The target is the sulfur carrier protein ThiS from Verrucomicrobiota: MSDKIHITANGKPYVIAAQATLPEFLDTLGLAPERVVVERNREALTPAETLKATLANGDNLEIVRIVAGG

The starting binder is a nanobody: QVQLQESGGGLVQPGGSLRLSCAASGSVFSRYTYGWYRQAPGKQRELVAAISSSGFTLYADSVKGRFTISRDNAKNTVYLQMNSLKPEDTAVYYCTAQLRGSEVIYWGQGTQVTVSS

Here is the predicted structure of the unmutated complex.
């Protein structure tokens, strides 16, 4: 059917390549995996999971930048 | 420091096409993620398309299948091919550059795209 998938990140809908990794997606937003916390489909990912996750059609991501202090 | 210069905007009829260009100067072009944002009057600025340093692309759902982002590392230039244009695509389009993980985003001055009959 399509080699693209539809995801939502921080409330915005995007189209990306099928089998895109989470690090590749973050890279298009200028984000580094080690500097964010990602919640995928309401489940927080560990740093290790963030580095290896593959995105799927319909994934809903909440991405929060890690800041030191305030 | 990166400087960005957009070109290619203009007035086009619905269904038409435009190709925006963004010439980058300064630091190493190939290490940056580039994006196109747009802002219509009274609206929030939105990311339309992005291309990572490895060439991975992302598009807003609203432009899928109509817009194509590309980069030419030899010419230090990023393109946005816009086909099947609609009045709702009318906006100022801005080119951006960002190193991965940096909080600093470099912006061009913008180029106006107007889609009207």
């Amino acid at each position: 059917m399509s080699d693209k998938i539809h995801i939502t990140a921080n409330g915005k809908p995007y189209v990306i390549a099928a089998q895109a990794t989470l690090p590749e997606f973050l890279d298009t937003l200028g984000l580094a995996p080690e500097r964010v916390v990602v919640e995928r489909n309401r489940e927080a990912l560990t740093p290790a999971e963030t580095l290896k996750a593959t995105l799927a059609n319909g994934d809903n991501l909440e991405i929060v930048r890690i800041v030191a202090g305030g | 420091q990166v400087q960005l210069q957009e070109s290619g905007g203009g007035l086009v009829q619905p269904g038409g096409s435009l190709r925006l260009s963004c010439a980058a100067s300064g630091s190493v072009f190939s290490r940056y993620t580039y994006g196109w944002y747009r802002q219509a009057p009274g609206k929030q600025r939105e990311l339309v398309a992005a291309i990572s340093s490895s060439g991975f692309t992302l598009y807003a759902d609203s432009v899928k299948g109509r817009f194509t982002i590309s980069r030419d590392n030899a010419k230090n230039t990023v393109y946005l091919q816009m086909n099947s244009l609609k009045p709702e695509d009318t906006a100022v389009y801005y080119c951006t550059a960002q190193l991965r993980g940096s909080e600093v985003i470099y912006w061009g001055q913008g180029t106006q795209v107007t889609v009207s009959s």

The site spans a target strand around Tyr14 to Ile16, a helix from Glu24 to Leu29, and the loop that follows. The binder's CDR1 and CDR2 meet the helix, CDR2 and nearby framework run along the strand, and CDR3 reaches the loop. Residues are numbered sequentially along each chain, not by an antibody scheme.

All structures and binding effects here are computed, not measured. Each mutant is compared with its parent, the best design up to that point.

## Mutant 1

Problem: Would F56W+R100Y be considered an affinity-maturing change?

Solution: No, it erodes predicted affinity. In the parent, binder Phe56 lies against target Ile16, Ala17, Ala20, Glu24 and Thr28, while binder Arg100 forms a salt bridge with target Glu34. The mutant enlarges the first side chain and removes the second's charge. It has no reliable pose, and either mutation could be responsible.

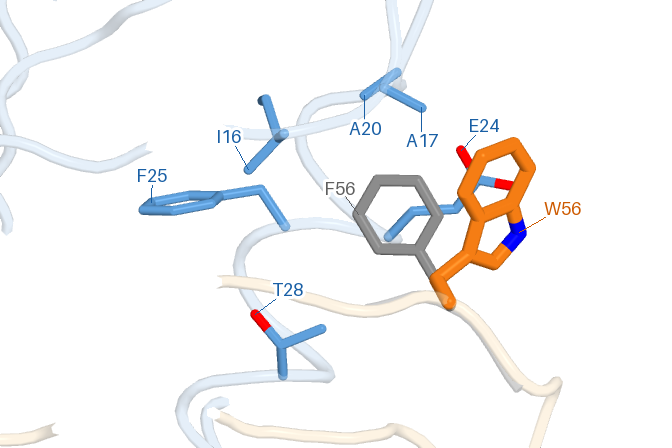
F56W overlaid on the parent's pose near target Ile16, Glu24 and Thr28, with the old side chain gray, the new one orange and target residues blue. Dashes in these pictures mark polar contacts in a single prediction; only those that persist from model to model count as bonds in the text.

## Mutant 2

Problem: Is T33E+T57V a better, worse or equivalent binder?

Solution: A worse binder, by prediction, with no dependable placement. Binder Thr33 hydrogen-bonds to the backbone of target Asp27 and rests on Thr28, whereas binder Thr57 only grazes the target. Glutamate may be repelled by Asp27, though the valine's effect cannot be separated out.

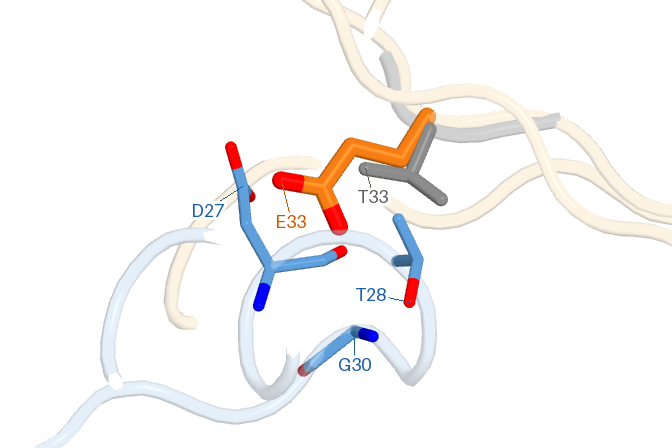
T33E overlaid on the parent's pose, near target Asp27 and Thr28.

## Mutant 3

Problem: Should I prioritize S52T when choosing which binders to make?

Solution: No, predicted binding falls. Binder Ser52 in CDR2 sits against target Asp27 and Thr28. Threonine keeps the hydroxyl, yet the mutant cannot be placed with confidence. Branching so near the backbone may fit poorly against the helix.

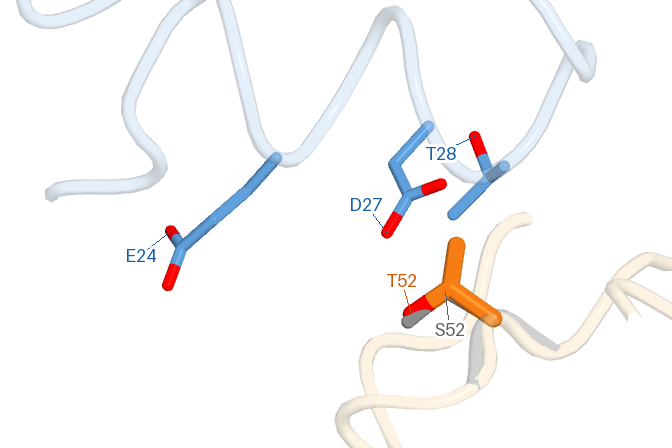
S52T overlaid on the parent's pose, near target Asp27 and Thr28.

## Mutant 4

Problem: Does R100T give better affinity than the parent has?

Solution: Yes, modelled affinity is better. Binder Arg100 in CDR3 touches target Ala32 and pairs with Glu34. Threonine gives up that salt bridge, but hydrogen-bonds to target Asp27 and nestles against Asp27, Leu31 and Ala32. A short polar side chain held close apparently offers more than a long, flexible charged one. R100T is carried forward.

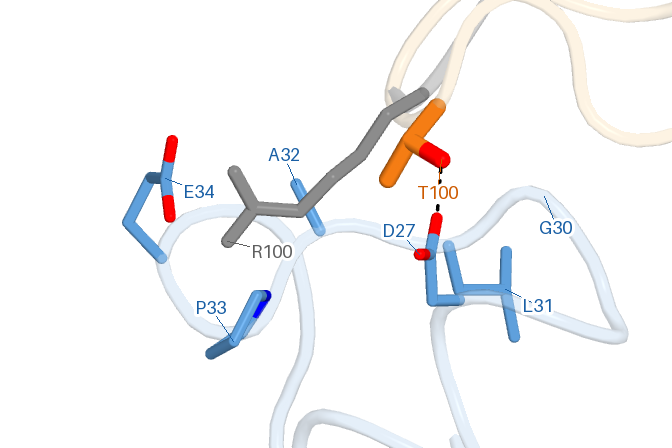
R100T among target Asp27, Leu31, Ala32 and Glu34.

## Mutant 5

Problem: In which direction does S53R move binding?

Solution: Sharply downward in the prediction. Binder Ser53 in CDR2 only brushes target Asp27. Arginine would complement that acid's charge, but no trustworthy pose emerges, and the parent's contacts do not explain the loss.

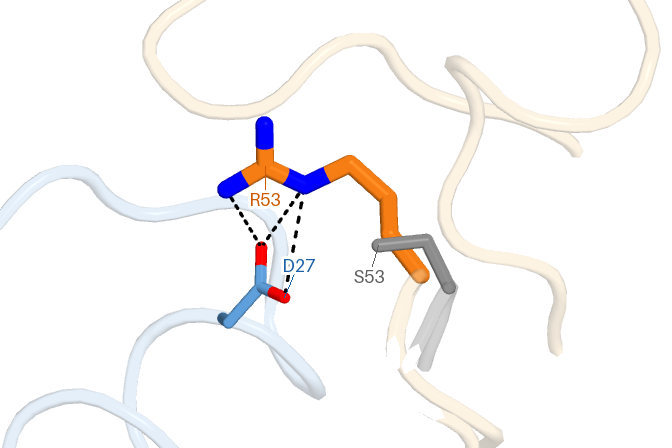
S53R beside target Asp27.

## Mutant 6

Problem: Would G101R count as affinity maturation?

Solution: No, it severely erodes computed affinity. Binder Gly101 uses its backbone to hydrogen-bond with target Arg35 and the backbone of Gly30. With arginine, the pose is uncertain. A side chain may crowd this close approach, and a positive one may also repel Arg35.

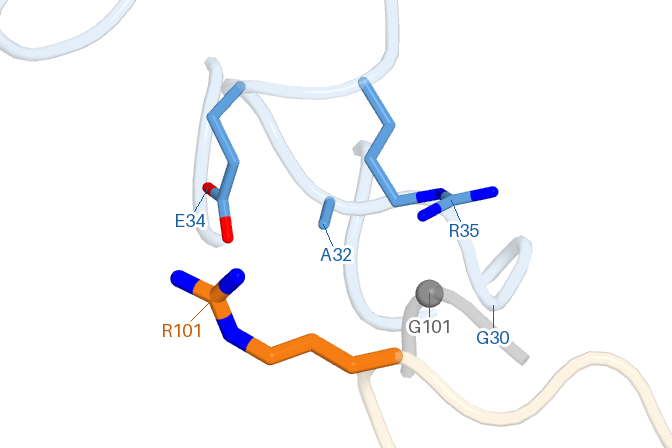
G101R overlaid on the parent's pose, near target Gly30 and Arg35.

## Mutant 7

Problem: How does S53D+L58K rate: better, worse or equivalent?

Solution: It is predicted to be a much worse binder, with no settled pose. Binder Leu58 fills a largely hydrophobic patch of target Tyr14, Ile16, Phe25 and Thr28, where burying lysine's charge is probably costly. Binder Asp53 also brings an acid near target Asp27, so both mutations are suspect.

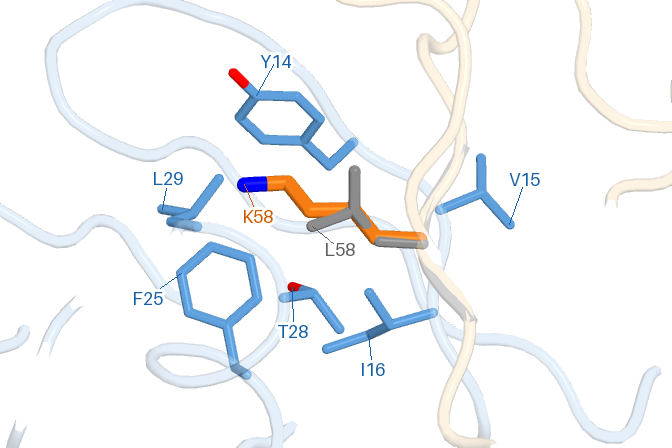
L58K overlaid on the parent's pose, near target Tyr14, Ile16, Phe25 and Thr28.

## Mutant 8

Problem: Does T33E+F56L deserve priority?

Solution: No, expected binding falls steeply, and the mutant lacks a convincing placement. Binder Thr33 now hydrogen-bonds to both the side chain and backbone of target Asp27, so glutamate would replace a partner with a like charge. Leucine at binder position 56 is smaller than phenylalanine but remains hydrophobic beside target Ile16. Glutamate is the likelier culprit, though it is not tested alone.

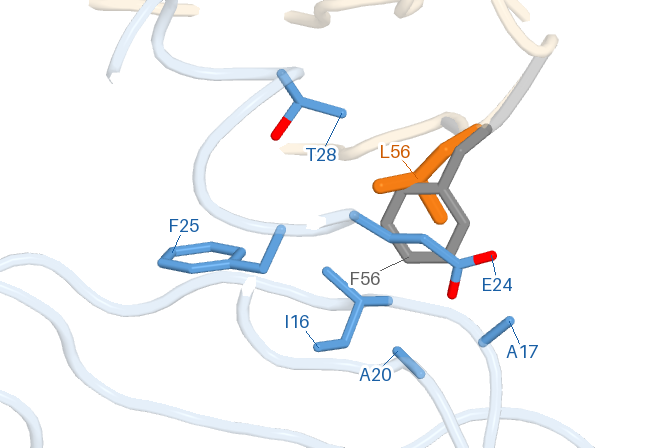
F56L overlaid on the parent's pose, near target Ile16, Ala20, Glu24 and Thr28.

## Mutant 9

Problem: Does S52D+T100D+S102T improve on the parent's affinity?

Solution: No, predicted affinity is far poorer, and the pose is unresolved. Binder Ser52 and Thr100 both touch target Asp27, the latter through a hydrogen bond. Aspartates at both positions would plausibly repel it. Binder Ser102 scarcely reaches target Gly30, and its mutation's share is unknown.

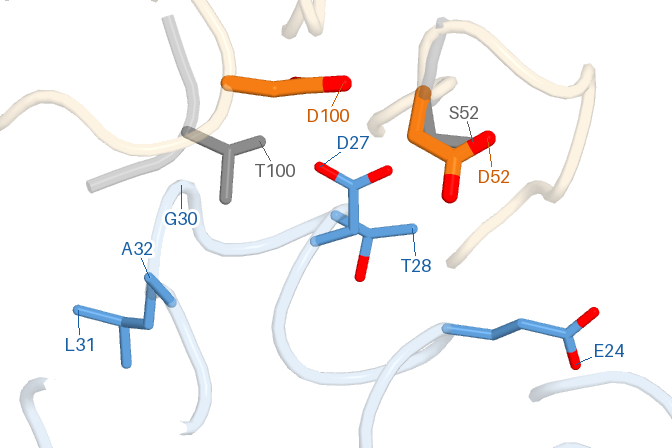
T100D and S52D overlaid on the parent's pose, near target Asp27, Thr28 and Leu31.

## Mutant 10

Problem: Which way does binding go with F56M+T100E+E103F?

Solution: Far downward, as computed, leaving no credible pose. Binder Thr100 trades its hydroxyl for an acid beside target Asp27, a likely liability. However, binder Phe56 also loses its ring, and binder Glu103, just within reach of target Arg35 and Arg65, loses its charge. The effects cannot be disentangled.

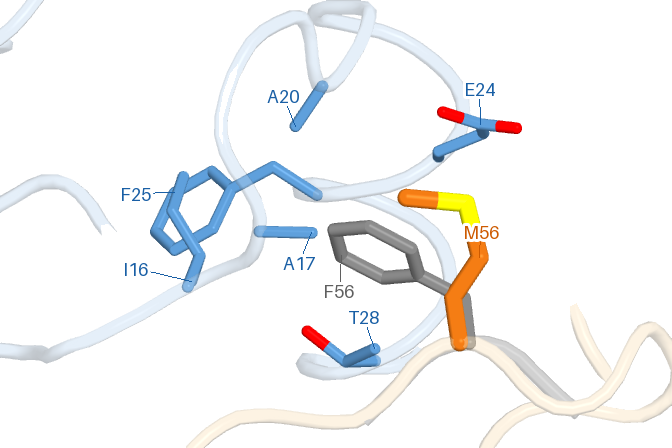
F56M overlaid on the parent's pose, near target Ile16, Glu24 and Thr28.

## Mutant 11

Problem: Is A50Y an affinity-maturing mutation?

Solution: No, it greatly erodes modelled affinity. Binder Ala50 in CDR2 sets its methyl group directly against target Thr28. The tyrosine mutant finds no firm placement, suggesting that there is no room for a ring.

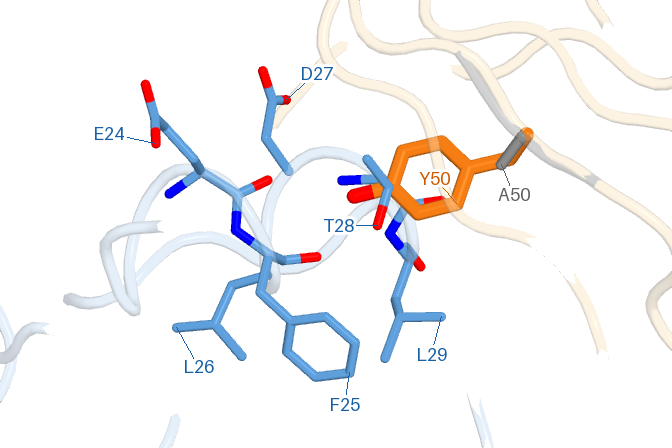
A50Y overlaid on the parent's pose, near target Phe25, Thr28 and Leu29.

## Mutant 12

Problem: Is S52L better than, worse than or equivalent to the parent?

Solution: Much worse in predicted binding, with the pose left in doubt. Binder Ser52 lies against target Asp27. Leucine would press a bulky hydrocarbon toward that carboxylate without offering a hydrogen bond, which may explain the drop.

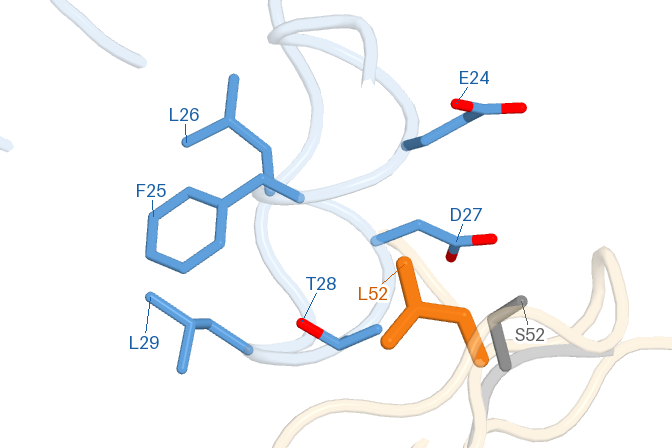
S52L overlaid on the parent's pose, near target Glu24, Asp27 and Thr28.

## Mutant 13

Problem: Should G101L be high on the list to make?

Solution: No, computed binding falls heavily. Like arginine, leucine at binder position 101 yields no reliable pose. Since leucine is uncharged, the shared problem is probably bulk, or the loss of the flexibility that lets glycine's backbone bond to target Gly30 and Arg35.

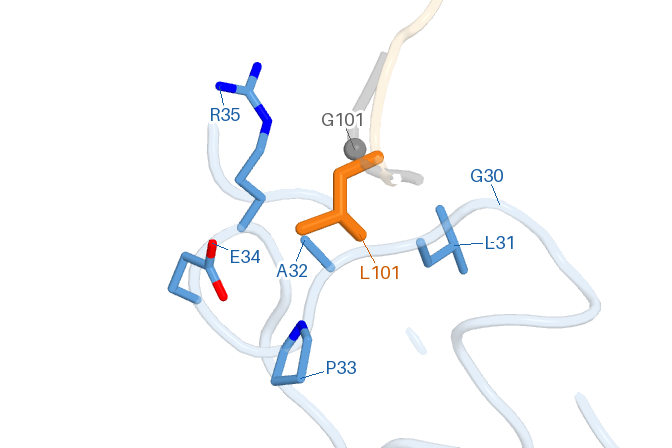
G101L overlaid on the parent's pose, near target Gly30, Ala32 and Arg35.

## Mutant 14

Problem: Does T33V+F56L+E103W have better affinity than its parent?

Solution: Yes, predicted affinity is better. Binder Val33 gives up threonine's hydrogen bonds but fits against target Asp27 and Thr28. Binder Leu56 loses target Ala20 while keeping Ile16, Glu24 and Thr28. Binder Trp103 lies against target Arg65, which glutamate hardly reached; aromatic rings often pair well with arginine.

Elsewhere, binder Leu58 gains target Leu29 and binder Gln98 bonds to the backbone of target Gly30, while binder Ser52 and Lys64 loosen from target Asp27 and His6, respectively. No single mutation can take the credit, but the result points further toward T33E as the trouble in mutant 8. All three are carried forward.

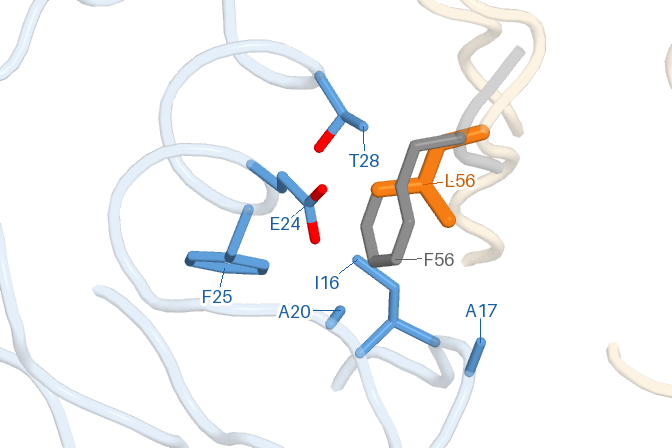
F56L among target Ile16, Ala20, Glu24 and Thr28.

## Mutant 15

Problem: What direction does binding take with V33L+L99F?

Solution: Steeply downward in the model, with no well-defined pose. Binder Val33 already meets target Asp27 and Thr28, so the longer leucine may crowd the helix. Binder Leu99 only skims target Gly30, but phenylalanine there could also disturb CDR3.

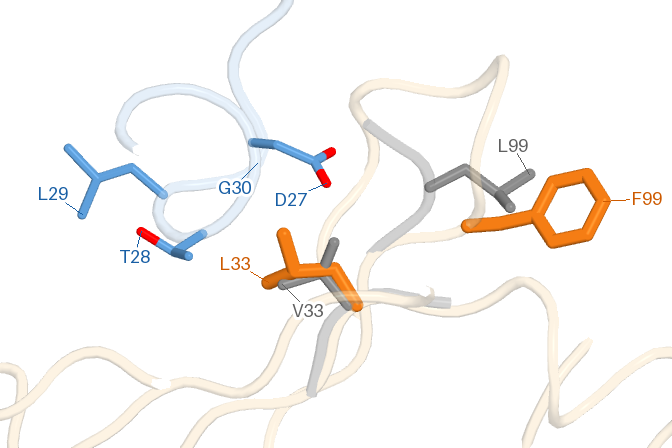
V33L and L99F overlaid on the parent's pose, near target Asp27, Thr28 and Gly30.

## Mutant 16

Problem: Would S53R+Y59M mature affinity?

Solution: No, expected affinity erodes badly. Binder Arg53 turns serine's faint contact with target Asp27 into a salt bridge, binder Met59 keeps the backbone bond to target Val15, and binder Lys64 regains target His6. However, binder Gln98 loses its bond to target Gly30, and binder Thr100 sits less closely on Asp27. The new salt bridge may come at CDR3's expense, though these shifts hardly explain so large a drop.

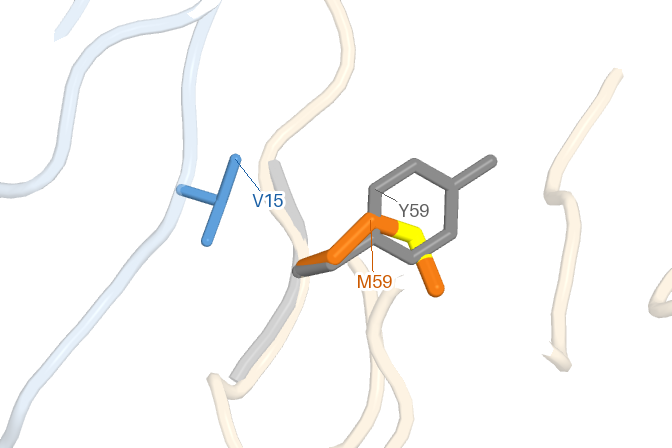
Y59M beside target Val15.

## Mutant 17

Problem: Does S52N+T57R make a better, worse or equivalent binder?

Solution: A far better binder, by prediction. In the parent, binder Ser52 has only glancing contact with the helix. Asparagine hydrogen-bonds to target Asp27 and rests on Thr28, its amide offering a donor that leucine and aspartate lack. Binder Arg57, like the threonine it replaces, merely brushes target Val15 and Ile16, and binder Lys64 settles against target His6. The contacts point to Asn52, but neither mutation is tested alone. Both are carried forward.

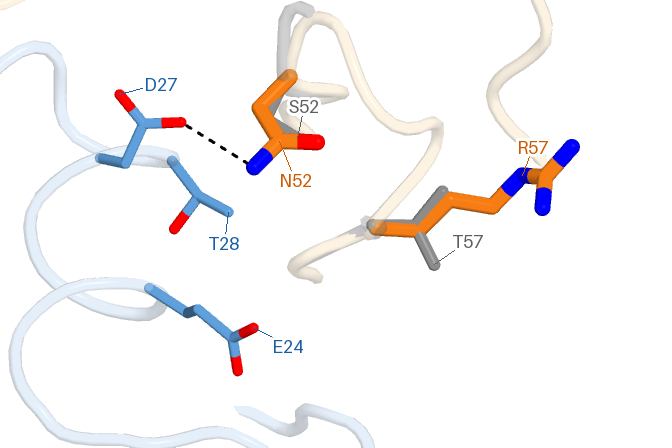
S52N and T57R, with target Glu24, Asp27 and Thr28.

## Mutant 18

Problem: Should I prioritize S53R+Y59M on this new parent?

Solution: No, predicted binding falls sharply. Binder Ser53 has no steady target contact here, and arginine only grazes target Asp27, without a salt bridge. Binder Met59 preserves the backbone bond to target Val15, while binder Thr100 loses touch with target Gly30. The contacts say little about why, but every mutant containing S53R fares much worse than its parent.

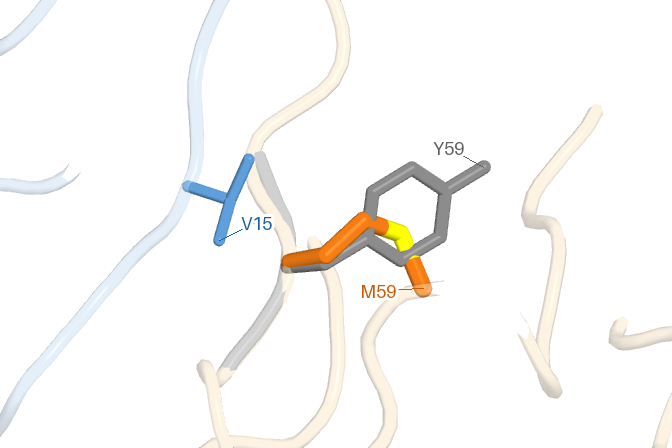
Y59M next to target Val15.

## What the target wants

The best design is mutant 17, which carries T33V+S52N+F56L+T57R+R100T+E103W: QVQLQESGGGLVQPGGSLRLSCAASGSVFSRYVYGWYRQAPGKQRELVAAINSSGLRLYADSVKGRFTISRDNAKNTVYLQMNSLKPEDTAVYYCTAQLTGSWVIYWGQGTQVTVSS

It has a confidently modelled interface and is predicted to bind far better than the starting nanobody.

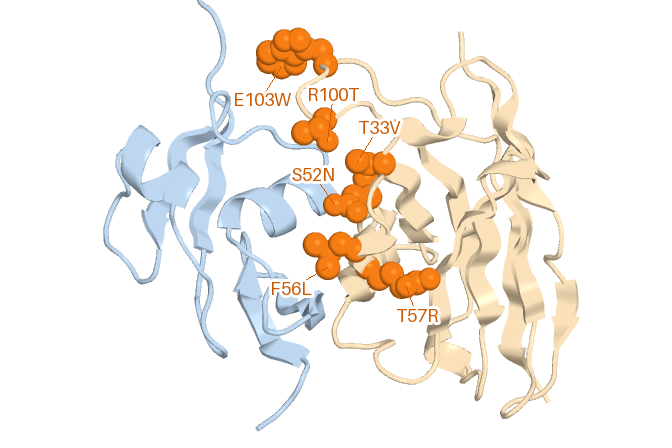
The final complex, with the target pale blue, the binder pale orange and side chains that differ from the start as orange spheres.

Around target Asp27, the predictions favor neutral hydrogen-bond donors, namely binder Asn52 and Thr100. Against target Thr28 they favor compact side chains, binder Ala50 and Val33. Binder Leu56 and Leu58 supply hydrophobic cover between strand and helix, around target Ile16 and Thr28, and binder Trp103 adds an aromatic contact with target Arg65.

Backbone hydrogen bonds hold the edges of the site. Binder Tyr59 and Asp61 pair with target Val15 and Pro13, while the side chains of binder Asp61 and Lys64 engage target His6. At the other edge, binder Gln98 and Gly101 hold target Gly30.

The predictions disfavor a ring at binder position 50, threonine or leucine at 52, arginine at 53, and large replacements for Gly101. On the evidence of combined mutations only, they also argue against lysine at binder position 58 and acids facing target Asp27.